# Reading a Binding Site Through Point Mutations: A Nanobody Against a DUF6984 Protein

How does a binder hold a surface that is greasy and acidic at once? The site here offers exposed aromatic rings and other nonpolar side chains, with carboxylates set among them. A binder must cover the first without burying the second unpaired. The target is a DUF6984 domain-containing protein from unclassified Bacteroidota, and the binder is a nanobody.

Target sequence: MRKLYQKEKLLINCILEGKSHEYDIENLYVSEMNDGGMGSLYFIMEDKDEHYRKMGRMIVEKQFLDTDNVPILVSLNVDEDGYLFELDIWRADFGIILEYPTC

Starting nanobody sequence: QVQLVETGGGLVQAGGSLRLSCATSGFTISGRPVGWYRQAPGKERELVASIIRRGIIYYADSVKGRFTISRDNAKNTISLEMNSLKPDDTAVYYCNIQLSPDPGDQNWGQGTQVTVSS

Co-folded model of the target and the binder:
Amino acid sequence: MRKLYQKEKLLINCILEGKSHEYDIENLYVSEMNDGGMGSLYFIMEDKDEHYRKMGRMIVEKQFLDTDNVPILVSLNVDEDGYLFELDIWRADFGIILEYPTC
Amino acid sequence: QVQLVETGGGLVQAGGSLRLSCATSGFTISGRPVGWYRQAPGKERELVASIIRRGIIYYADSVKGRFTISRDNAKNTISLEMNSLKPDDTAVYYCNIQLSPDPGDQNWGQGTQVTVSS
């Protein structure tokens, strides 16, 4: 469990397009997914039991290109209560991200 | 629990065609990345083609231009059209649906054997 890196904050701010203040991203805790180096994150809520948090919906999605022109899809999901749940990063070949997405 | 059943494999002459099909149950494929993989004897399983969203499709260089991946969200099925088959395409073919970027305990089906004779 850790706080967001600066590059992750920049990505989240970019894909939320000025709405990031609604989610207090500076104070969020995350853990890295074991996703083969695509960079996906779980958002951790210390005051909630993880057993009761369920995926609600995707709130935003944005496409990028990696340095080798393979598409990358970034989506941000909230739980059923509207709290940030996952940052999903998909490289189209499911391989390691060569360069972290930036706007 | 996700269940996957691959069908459509068989023995085919080089230059021939096959259409593989993957029936999925236990979860909807809508909104989820999907892929076809293959594994030849003594080799690691490799991604052949994937769809992460409509219009965002990947093909391995070895099959680009010959294979076409598609999905039917209403039928919960994934397909692989294979044309101009080569002996090097001989493998067991598997489909998979990605529930999250974290693969966790992903279920693999039995696969379907494709054998291309020269």

Structures and outcomes alike are computed: each result is a forecast of how binding changes, not a measurement. Residues are numbered sequentially along each chain.

On the target, Trp90, Phe94, Met33 and Leu73 supply nonpolar surface, while Glu61, Asp88 and Asp93 supply negative charge. The nanobody meets them mainly through its CDR2 and CDR3 loops. The starting nanobody is the first working design, and each mutant is compared with the working design of its moment.

## 1. Ser50Val

What happens when the polar Ser50 in CDR2 becomes the nonpolar Val?

Prediction: the mutant comes out far behind, so the working design stays as it is. The side chain of Ser50 hydrogen-bonds to the backbone of target Ala92 and touches Phe94. The model gives no trustworthy placement for Val50. A likely reason for the drop is that valine's side chain cannot form a hydrogen bond.

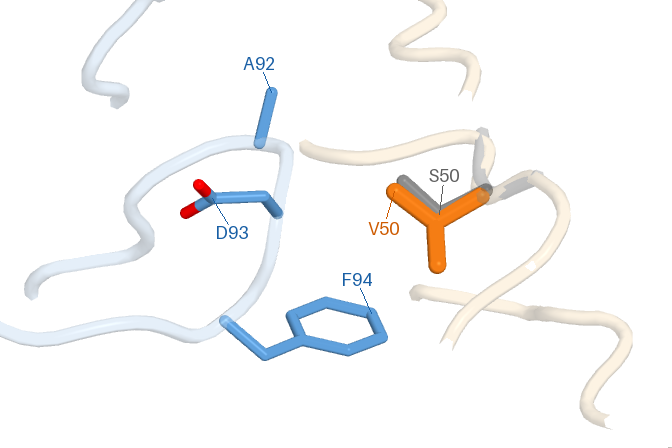
Ser50Val laid onto the earlier design's pose, with the old side chain gray, the new one orange, and target residues Ala92, Asp93 and Phe94 blue. These views use one predicted model apiece and draw its polar contacts as dashes; the text goes by what most predictions agree on, which may be fewer bonds.

## 2. Pro33Leu with Pro101Leu

Can leucine replace two prolines, one in CDR1 and one in CDR3?

Prediction: this double mutant ranks much lower and is not adopted. Pro33 rests against target Trp90 and Phe94; Pro101 touches Met33, Ser40, Asp88 and Trp90. The new pose is too uncertain to read. Leucine is also nonpolar, so shape may matter more than greasiness, but the pair cannot show which mutation hurts.

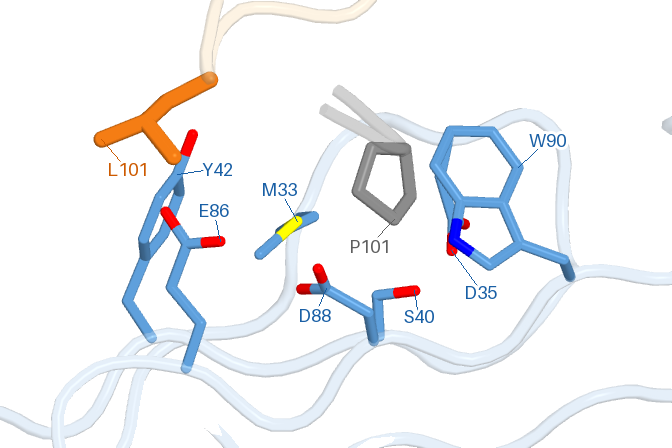
Pro101Leu laid onto the earlier design's pose, near target Met33, Ser40, Asp88 and Trp90.

## 3. Arg53Tyr with Pro101Leu

What if Arg53 in CDR2 becomes Tyr while Pro101 becomes Leu?

Prediction: the mutant is expected to be a much weaker binder, and the working design is kept. Arg53 forms a salt bridge with target Glu61 and also touches Leu73; Pro101 has the contacts described above. No dependable pose shows what replaces them. Tyrosine carries no positive charge to pair with Glu61, which may contribute, though the two mutations remain entangled.

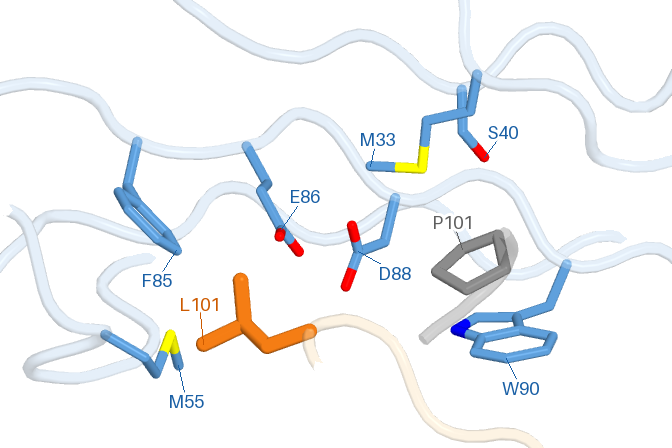
Pro101Leu laid onto the earlier design's pose, near target Met33, Ser40, Asp88 and Trp90.

## 4. Gln98Arg

Does a positive charge suit position 98 in CDR3 better than a neutral amide?

Prediction: predicted affinity is higher, and Arg98 enters the working design. Gln98 lies against target Trp90 and Phe94, and Arg98 does the same. Elsewhere, the binder's Tyr37 loses its contact with Phe94. The contact list alone therefore does not explain the gain; a favorable interaction between arginine's positive charge and the aromatic rings is a reasonable inference.

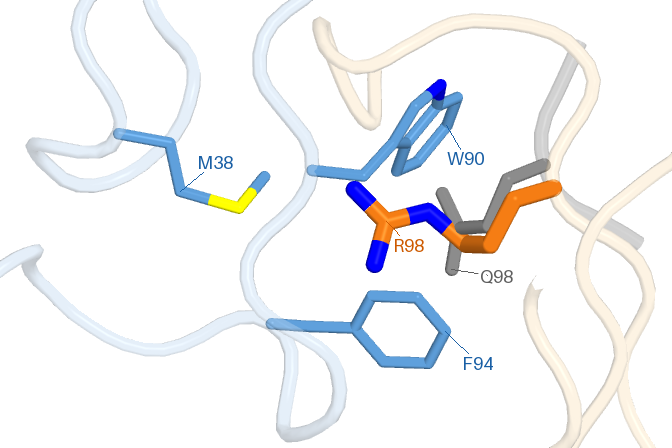
Gln98Arg beside target Met38, Trp90 and Phe94.

## 5. Pro33Ala

What does trimming Pro33 in CDR1 to Ala do?

Prediction: the mutant comes out ahead, and Ala33 joins Arg98 in the working design. Ala33 still touches target Trp90 and Phe94, as Pro33 did. The change appears nearby: the binder's Arg54 gains a salt bridge with Glu61 and a contact with Leu73, while Arg53 gives up its own contact with Leu73. The extra charge pairing may account for the improvement.

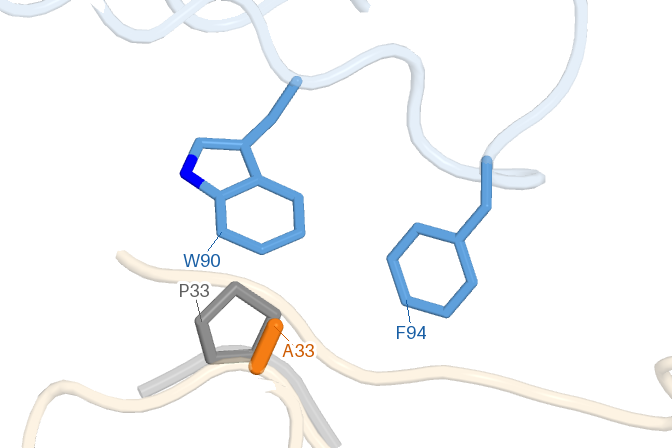
Pro33Ala beside target Trp90 and Phe94.

## 6. Arg98Ser with Pro101Ile

How does CDR3 fare with a small polar residue at 98 and a branched nonpolar one at 101?

Prediction: the pair is computed to be strongly unfavorable, and neither mutation is kept. Arg98 covers target Trp90 and Phe94, while Pro101 meets Met33, Ser40, Asp88 and Trp90. The mutant's pose is not reliable enough to compare. Serine is shorter and uncharged, which may weaken the cover over the rings, but the share owed to Ile101 is unknown.

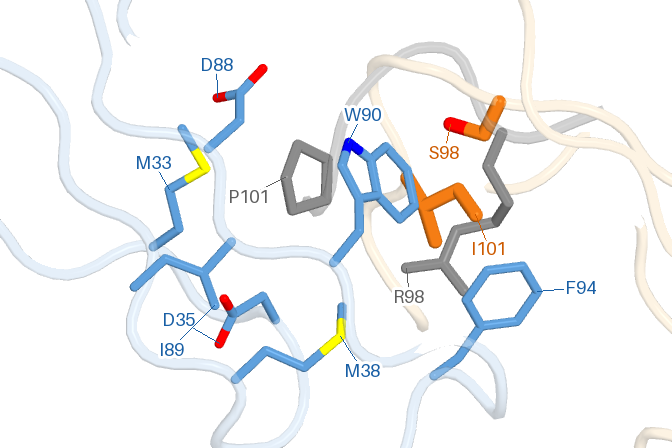
Pro101Ile and Arg98Ser laid onto the earlier design's pose, near target Met33, Asp88, Trp90 and Phe94.

## 7. Tyr58Phe

Is the hydroxyl of Tyr58, in CDR2, needed?

Prediction: without it, the mutant ranks far lower, and Tyr58 stays. Tyr58 sits against target Ala92 and Asp93. No hydrogen bond from it to the target is modelled, and Phe58 has no trustworthy pose, so the contacts leave this large loss unexplained.

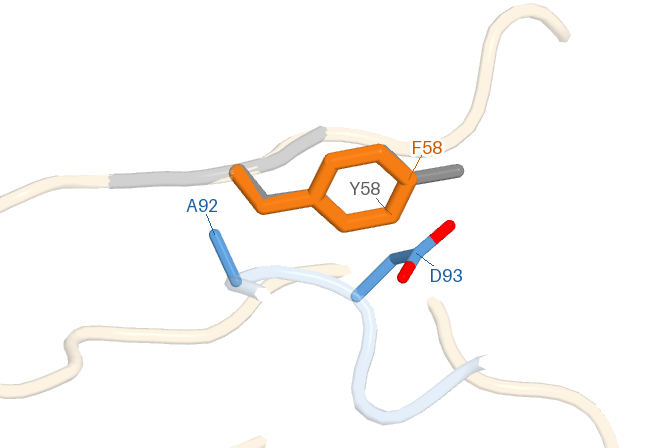
Tyr58Phe laid onto the earlier design's pose, near target Ala92 and Asp93.

## 8. Ser100Trp with Asp102His

Can CDR3 take a large aromatic at 100 along with His at 102?

Prediction: the double mutant falls far behind, leaving the working design unchanged. Ser100 makes only slight contact with target Trp90, whereas Asp102 hydrogen-bonds to Tyr42. What the new side chains do is unclear, as the pose is unreliable. Tryptophan's bulk could be hard to accommodate, though the change at 102 may be just as important.

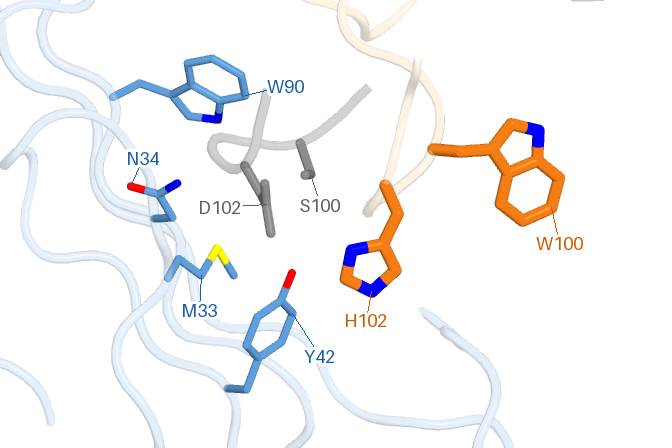
Ser100Trp and Asp102His laid onto the earlier design's pose, near target Met33, Asn34, Tyr42 and Trp90.

## 9. Tyr58Phe with Pro103Leu

What if Tyr58Phe is paired with Pro103Leu in CDR3?

Prediction: together they are computed to be favorable, and both enter the working design beside Ala33 and Arg98. Phe58 keeps the contacts with target Ala92 and Asp93. Pro103 had only grazed Asn34 and Asp35; Leu103 makes firmer contact with both and adds a backbone-to-backbone hydrogen bond with Asn34. Since Tyr58Phe alone did badly in the same working design, Leu103 seems to be what turns the result around. Leu103 without Phe58 is untested.

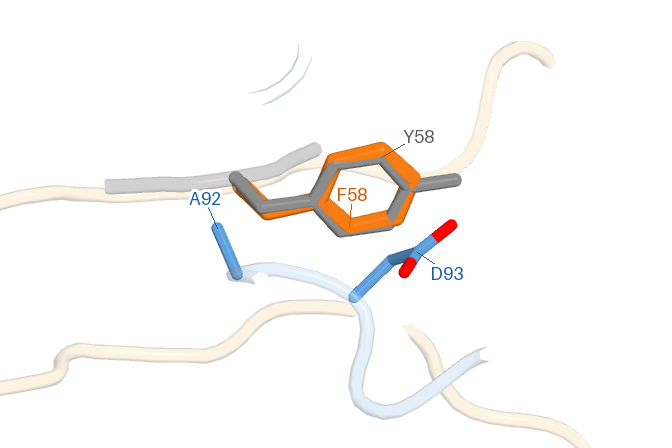
Tyr58Phe beside target Ala92 and Asp93.

## 10. Ser50Asp with Asp102Arg

What follows from placing a negative charge at 50 and a positive one at 102?

Prediction: a much weaker binder is expected, so both original residues remain. Ser50 hydrogen-bonds to the backbone of target Ala92 and touches Phe94; Asp102 touches Met33 and Tyr42 and hydrogen-bonds to Tyr42. The mutant has no dependable pose. Asp50 would bring negative charge close to target Asp93, a plausible cost, but Arg102 may share the blame.

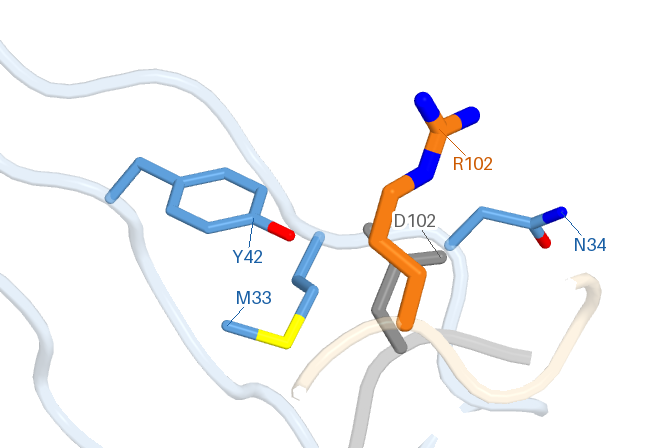
Asp102Arg laid onto the earlier design's pose, near target Met33, Asn34 and Tyr42.

## 11. Phe58Asn

Can a small polar amide stand in for the ring at position 58?

Prediction: predicted affinity is much lower, and Phe58 is retained. Asn58 still reaches target Ala92 and Asp93, the same two residues that Phe58 touches. The loss may therefore lie in the quality of the contact: asparagine offers less nonpolar surface than phenylalanine.

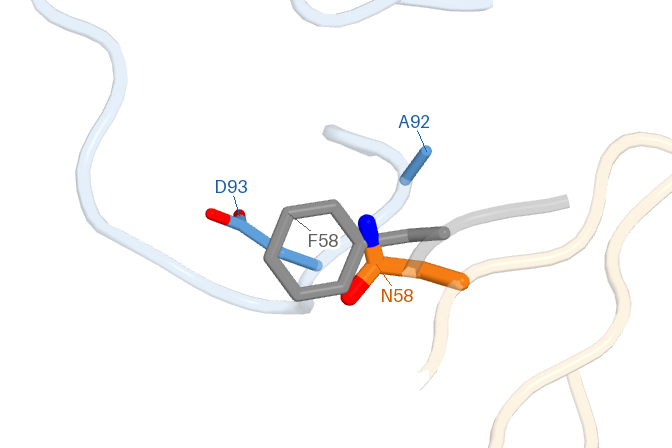
Phe58Asn beside target Ala92 and Asp93.

## 12. Phe58Asp with Asp105Glu

How does an acid at 58 behave, with Asp105 in CDR3 lengthened to Glu?

Prediction: the mutant ranks far lower, and the working design stands. Asp58 touches target Ala92 and Asp93, but now sets like charges close together, and their repulsion is a probable cost. Asp105 has a marginal contact with Tyr42 that Glu105 does not hold. Elsewhere, Arg53 gains contact with Leu73 and Arg98 loses Phe94. The two mutations are not separated.

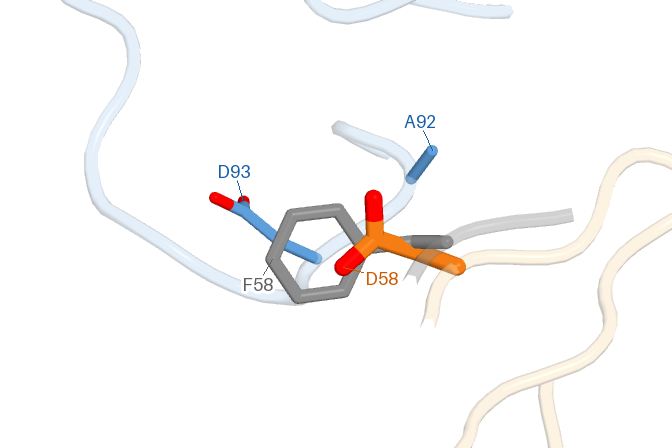
Phe58Asp beside target Ala92 and Asp93.

## 13. Arg53Tyr

What does Arg53Tyr do by itself?

Prediction: it comes out behind, a clear loss though not among the largest, and Arg53 stays. Arg53 has a salt bridge with target Glu61 and a hydrogen bond to Ser75. Tyr53 instead touches Met58, Leu73 and Trp90, while the neighboring Arg54 loses its hydrogen bond to the backbone of Glu61. The added nonpolar contact apparently does not repay the lost polar and charged ones.

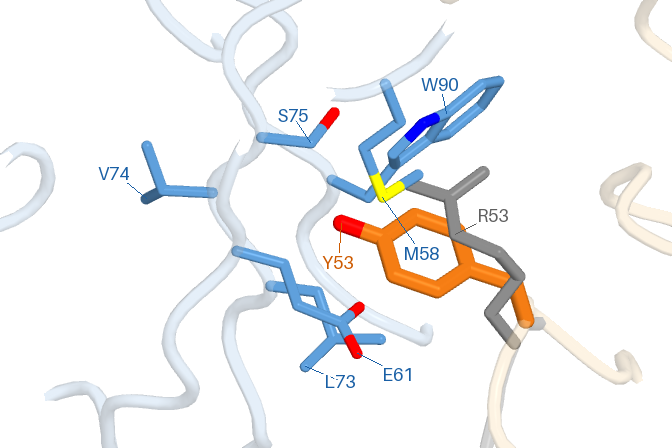
Arg53Tyr beside target Met58, Glu61, Leu73, Ser75 and Trp90.

## 14. Phe58Val

Is any nonpolar side chain enough at position 58?

Prediction: valine is computed to be strongly unfavorable, and Phe58 remains. Phe58 lies against target Ala92 and Asp93; Val58 has no reliable pose to compare. Valine is nonpolar too, but it is smaller and lacks a ring, which may leave this patch poorly covered.

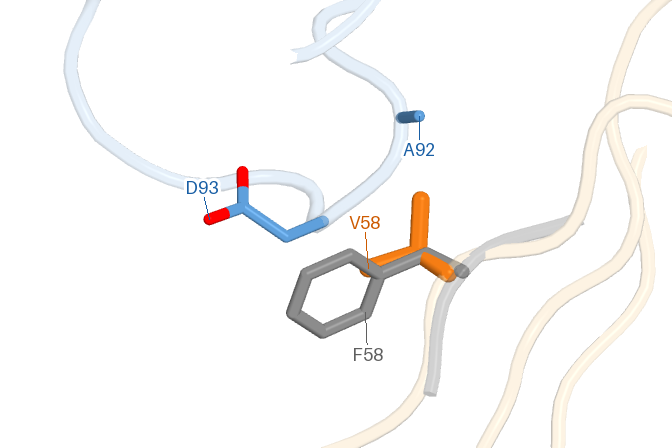
Phe58Val laid onto the earlier design's pose, near target Ala92 and Asp93.

## 15. Pro101Gly

What is left at position 101 when the side chain is removed?

Prediction: the mutant falls far behind, and Pro101 is kept. Pro101 touches target Met33, Ser40, Asp88 and Trp90. Gly101 only skims Met33, Asn34, Asp35 and Trp90. Nearby, Tyr37 gains contact with Phe94 while Arg98 loses it. Glycine has no side chain to fill the space, which probably explains much of the loss.

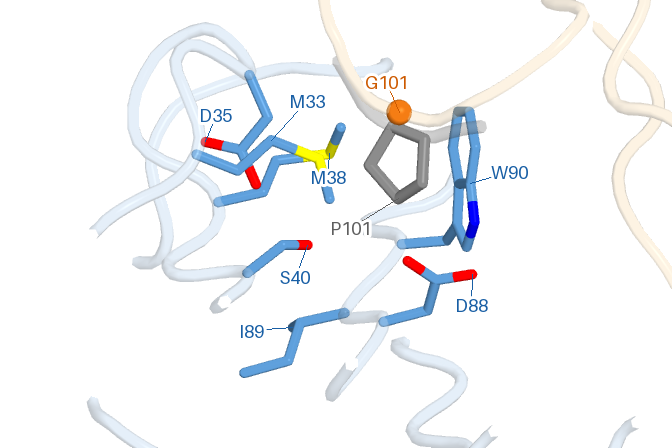
Pro101Gly beside target Met33, Ser40, Asp88 and Trp90.

## 16. Arg98Gly with Asp102Ile

What if CDR3 gives up both charged side chains, at 98 and 102?

Prediction: a much weaker binder is expected, and neither mutation is adopted. Gly98 has only faint contact with target Trp90 and Phe94, which Arg98 covers well. Ile102 grazes Tyr42, losing Asp102's hydrogen bond there and its contact with Met33. Arg53 does gain a salt bridge with Asp88, but evidently not enough to compensate. The shrunken contacts fit the loss without dividing it between the mutations.

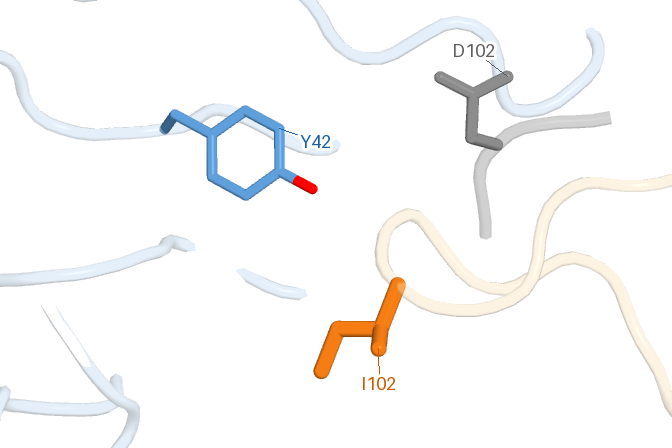
Asp102Ile near target Tyr42, with the old binder laid onto the new pose.

## 17. Pro101Leu

How does Pro101Leu perform on its own?

Prediction: it ranks far lower, so Pro101 stays. Leu101 keeps contact with target Met33, Asp88 and Trp90 but loses Ser40. Arg53 gains Leu73, and Arg54 loses its hydrogen bond to the backbone of Glu61. These shifts look modest beside so large a drop; leucine's different shape may be part of the answer.

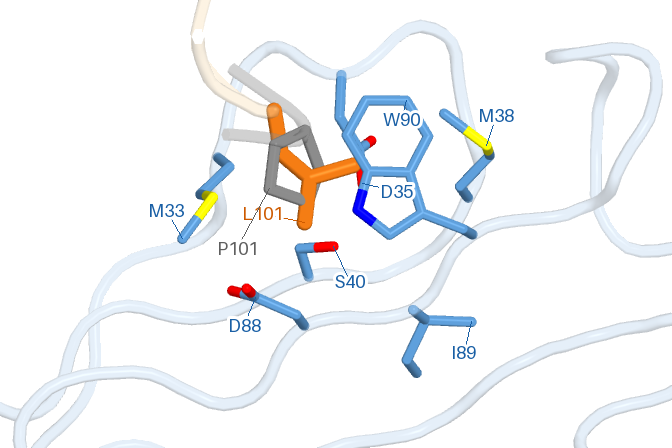
Pro101Leu beside target Met33, Ser40, Asp88 and Trp90.

## 18. Pro101Ser with Asp102Glu

Can added hydrogen bonding replace the nonpolar contact of Pro101?

Prediction: the pair comes out clearly behind, and the working design is unchanged. Ser101 hydrogen-bonds to target Ser40 and Asp88 and touches Trp90, but loses Met33. Glu102 keeps Asp102's contacts and adds a hydrogen bond to the backbone of Asn34. Arg53 gains a salt bridge with Asp88, while Arg54 loses its salt bridge with Glu61. The new polar contacts seem not to offset what is lost, though neither mutation can be singled out.

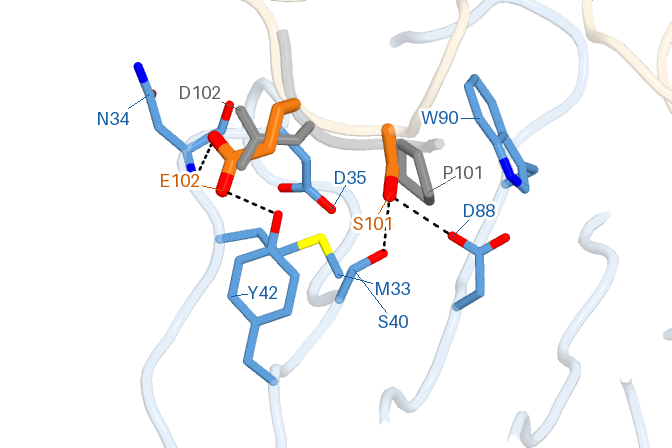
Pro101Ser and Asp102Glu beside target Met33, Asn34, Ser40, Tyr42, Asp88 and Trp90.

## The best design

The best design carries Pro33Ala, Tyr58Phe, Gln98Arg and Pro103Leu, and is predicted to bind far better than the starting nanobody.

Best nanobody sequence: QVQLVETGGGLVQAGGSLRLSCATSGFTISGRAVGWYRQAPGKERELVASIIRRGIIFYADSVKGRFTISRDNAKNTISLEMNSLKPDDTAVYYCNIRLSPDLGDQNWGQGTQVTVSS

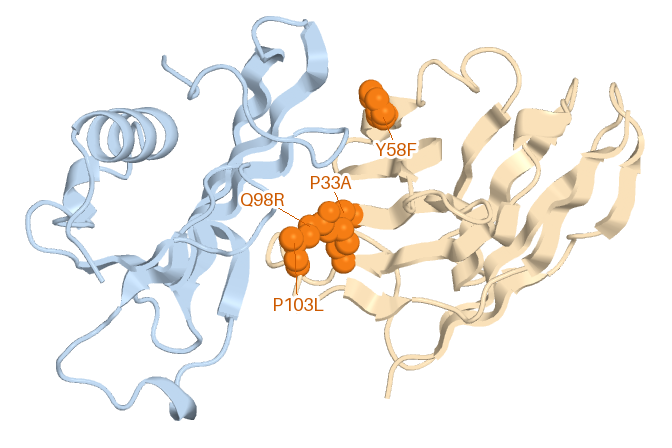
The whole complex, target pale blue and binder pale orange, with side chains that differ from the start as orange spheres.

## What this target wants from a binder

The predictions favor close nonpolar cover over Trp90 and Phe94, with charge placed to suit the acidic residues around them. At 98, arginine does better than glutamine; serine and glycine fail, though only in company with other mutations. At 33, small alanine is preferred to proline.

Position 101 favors proline: glycine and leucine each lose heavily alone, and isoleucine and serine lose in pairs. Position 58 favors an aromatic ring. Asparagine and valine fail there, as does aspartate in a pair, and phenylalanine succeeds only alongside Leu103, whose backbone bonds with Asn34.

Position 50 favors a small side chain that can hydrogen-bond to the backbone of Ala92, and valine is a poor substitute. Position 53 favors arginine, facing Glu61. At 102, aspartate is the safest choice, with its hydrogen bond to Tyr42, but every alternative there was tried with a second mutation, so the evidence is weaker.

What to avoid, then, is extra negative charge near Asp93, loss of the positive charge facing Glu61, and reshaping the loop at Pro101. Whether any of these designs truly binds remains to be tested.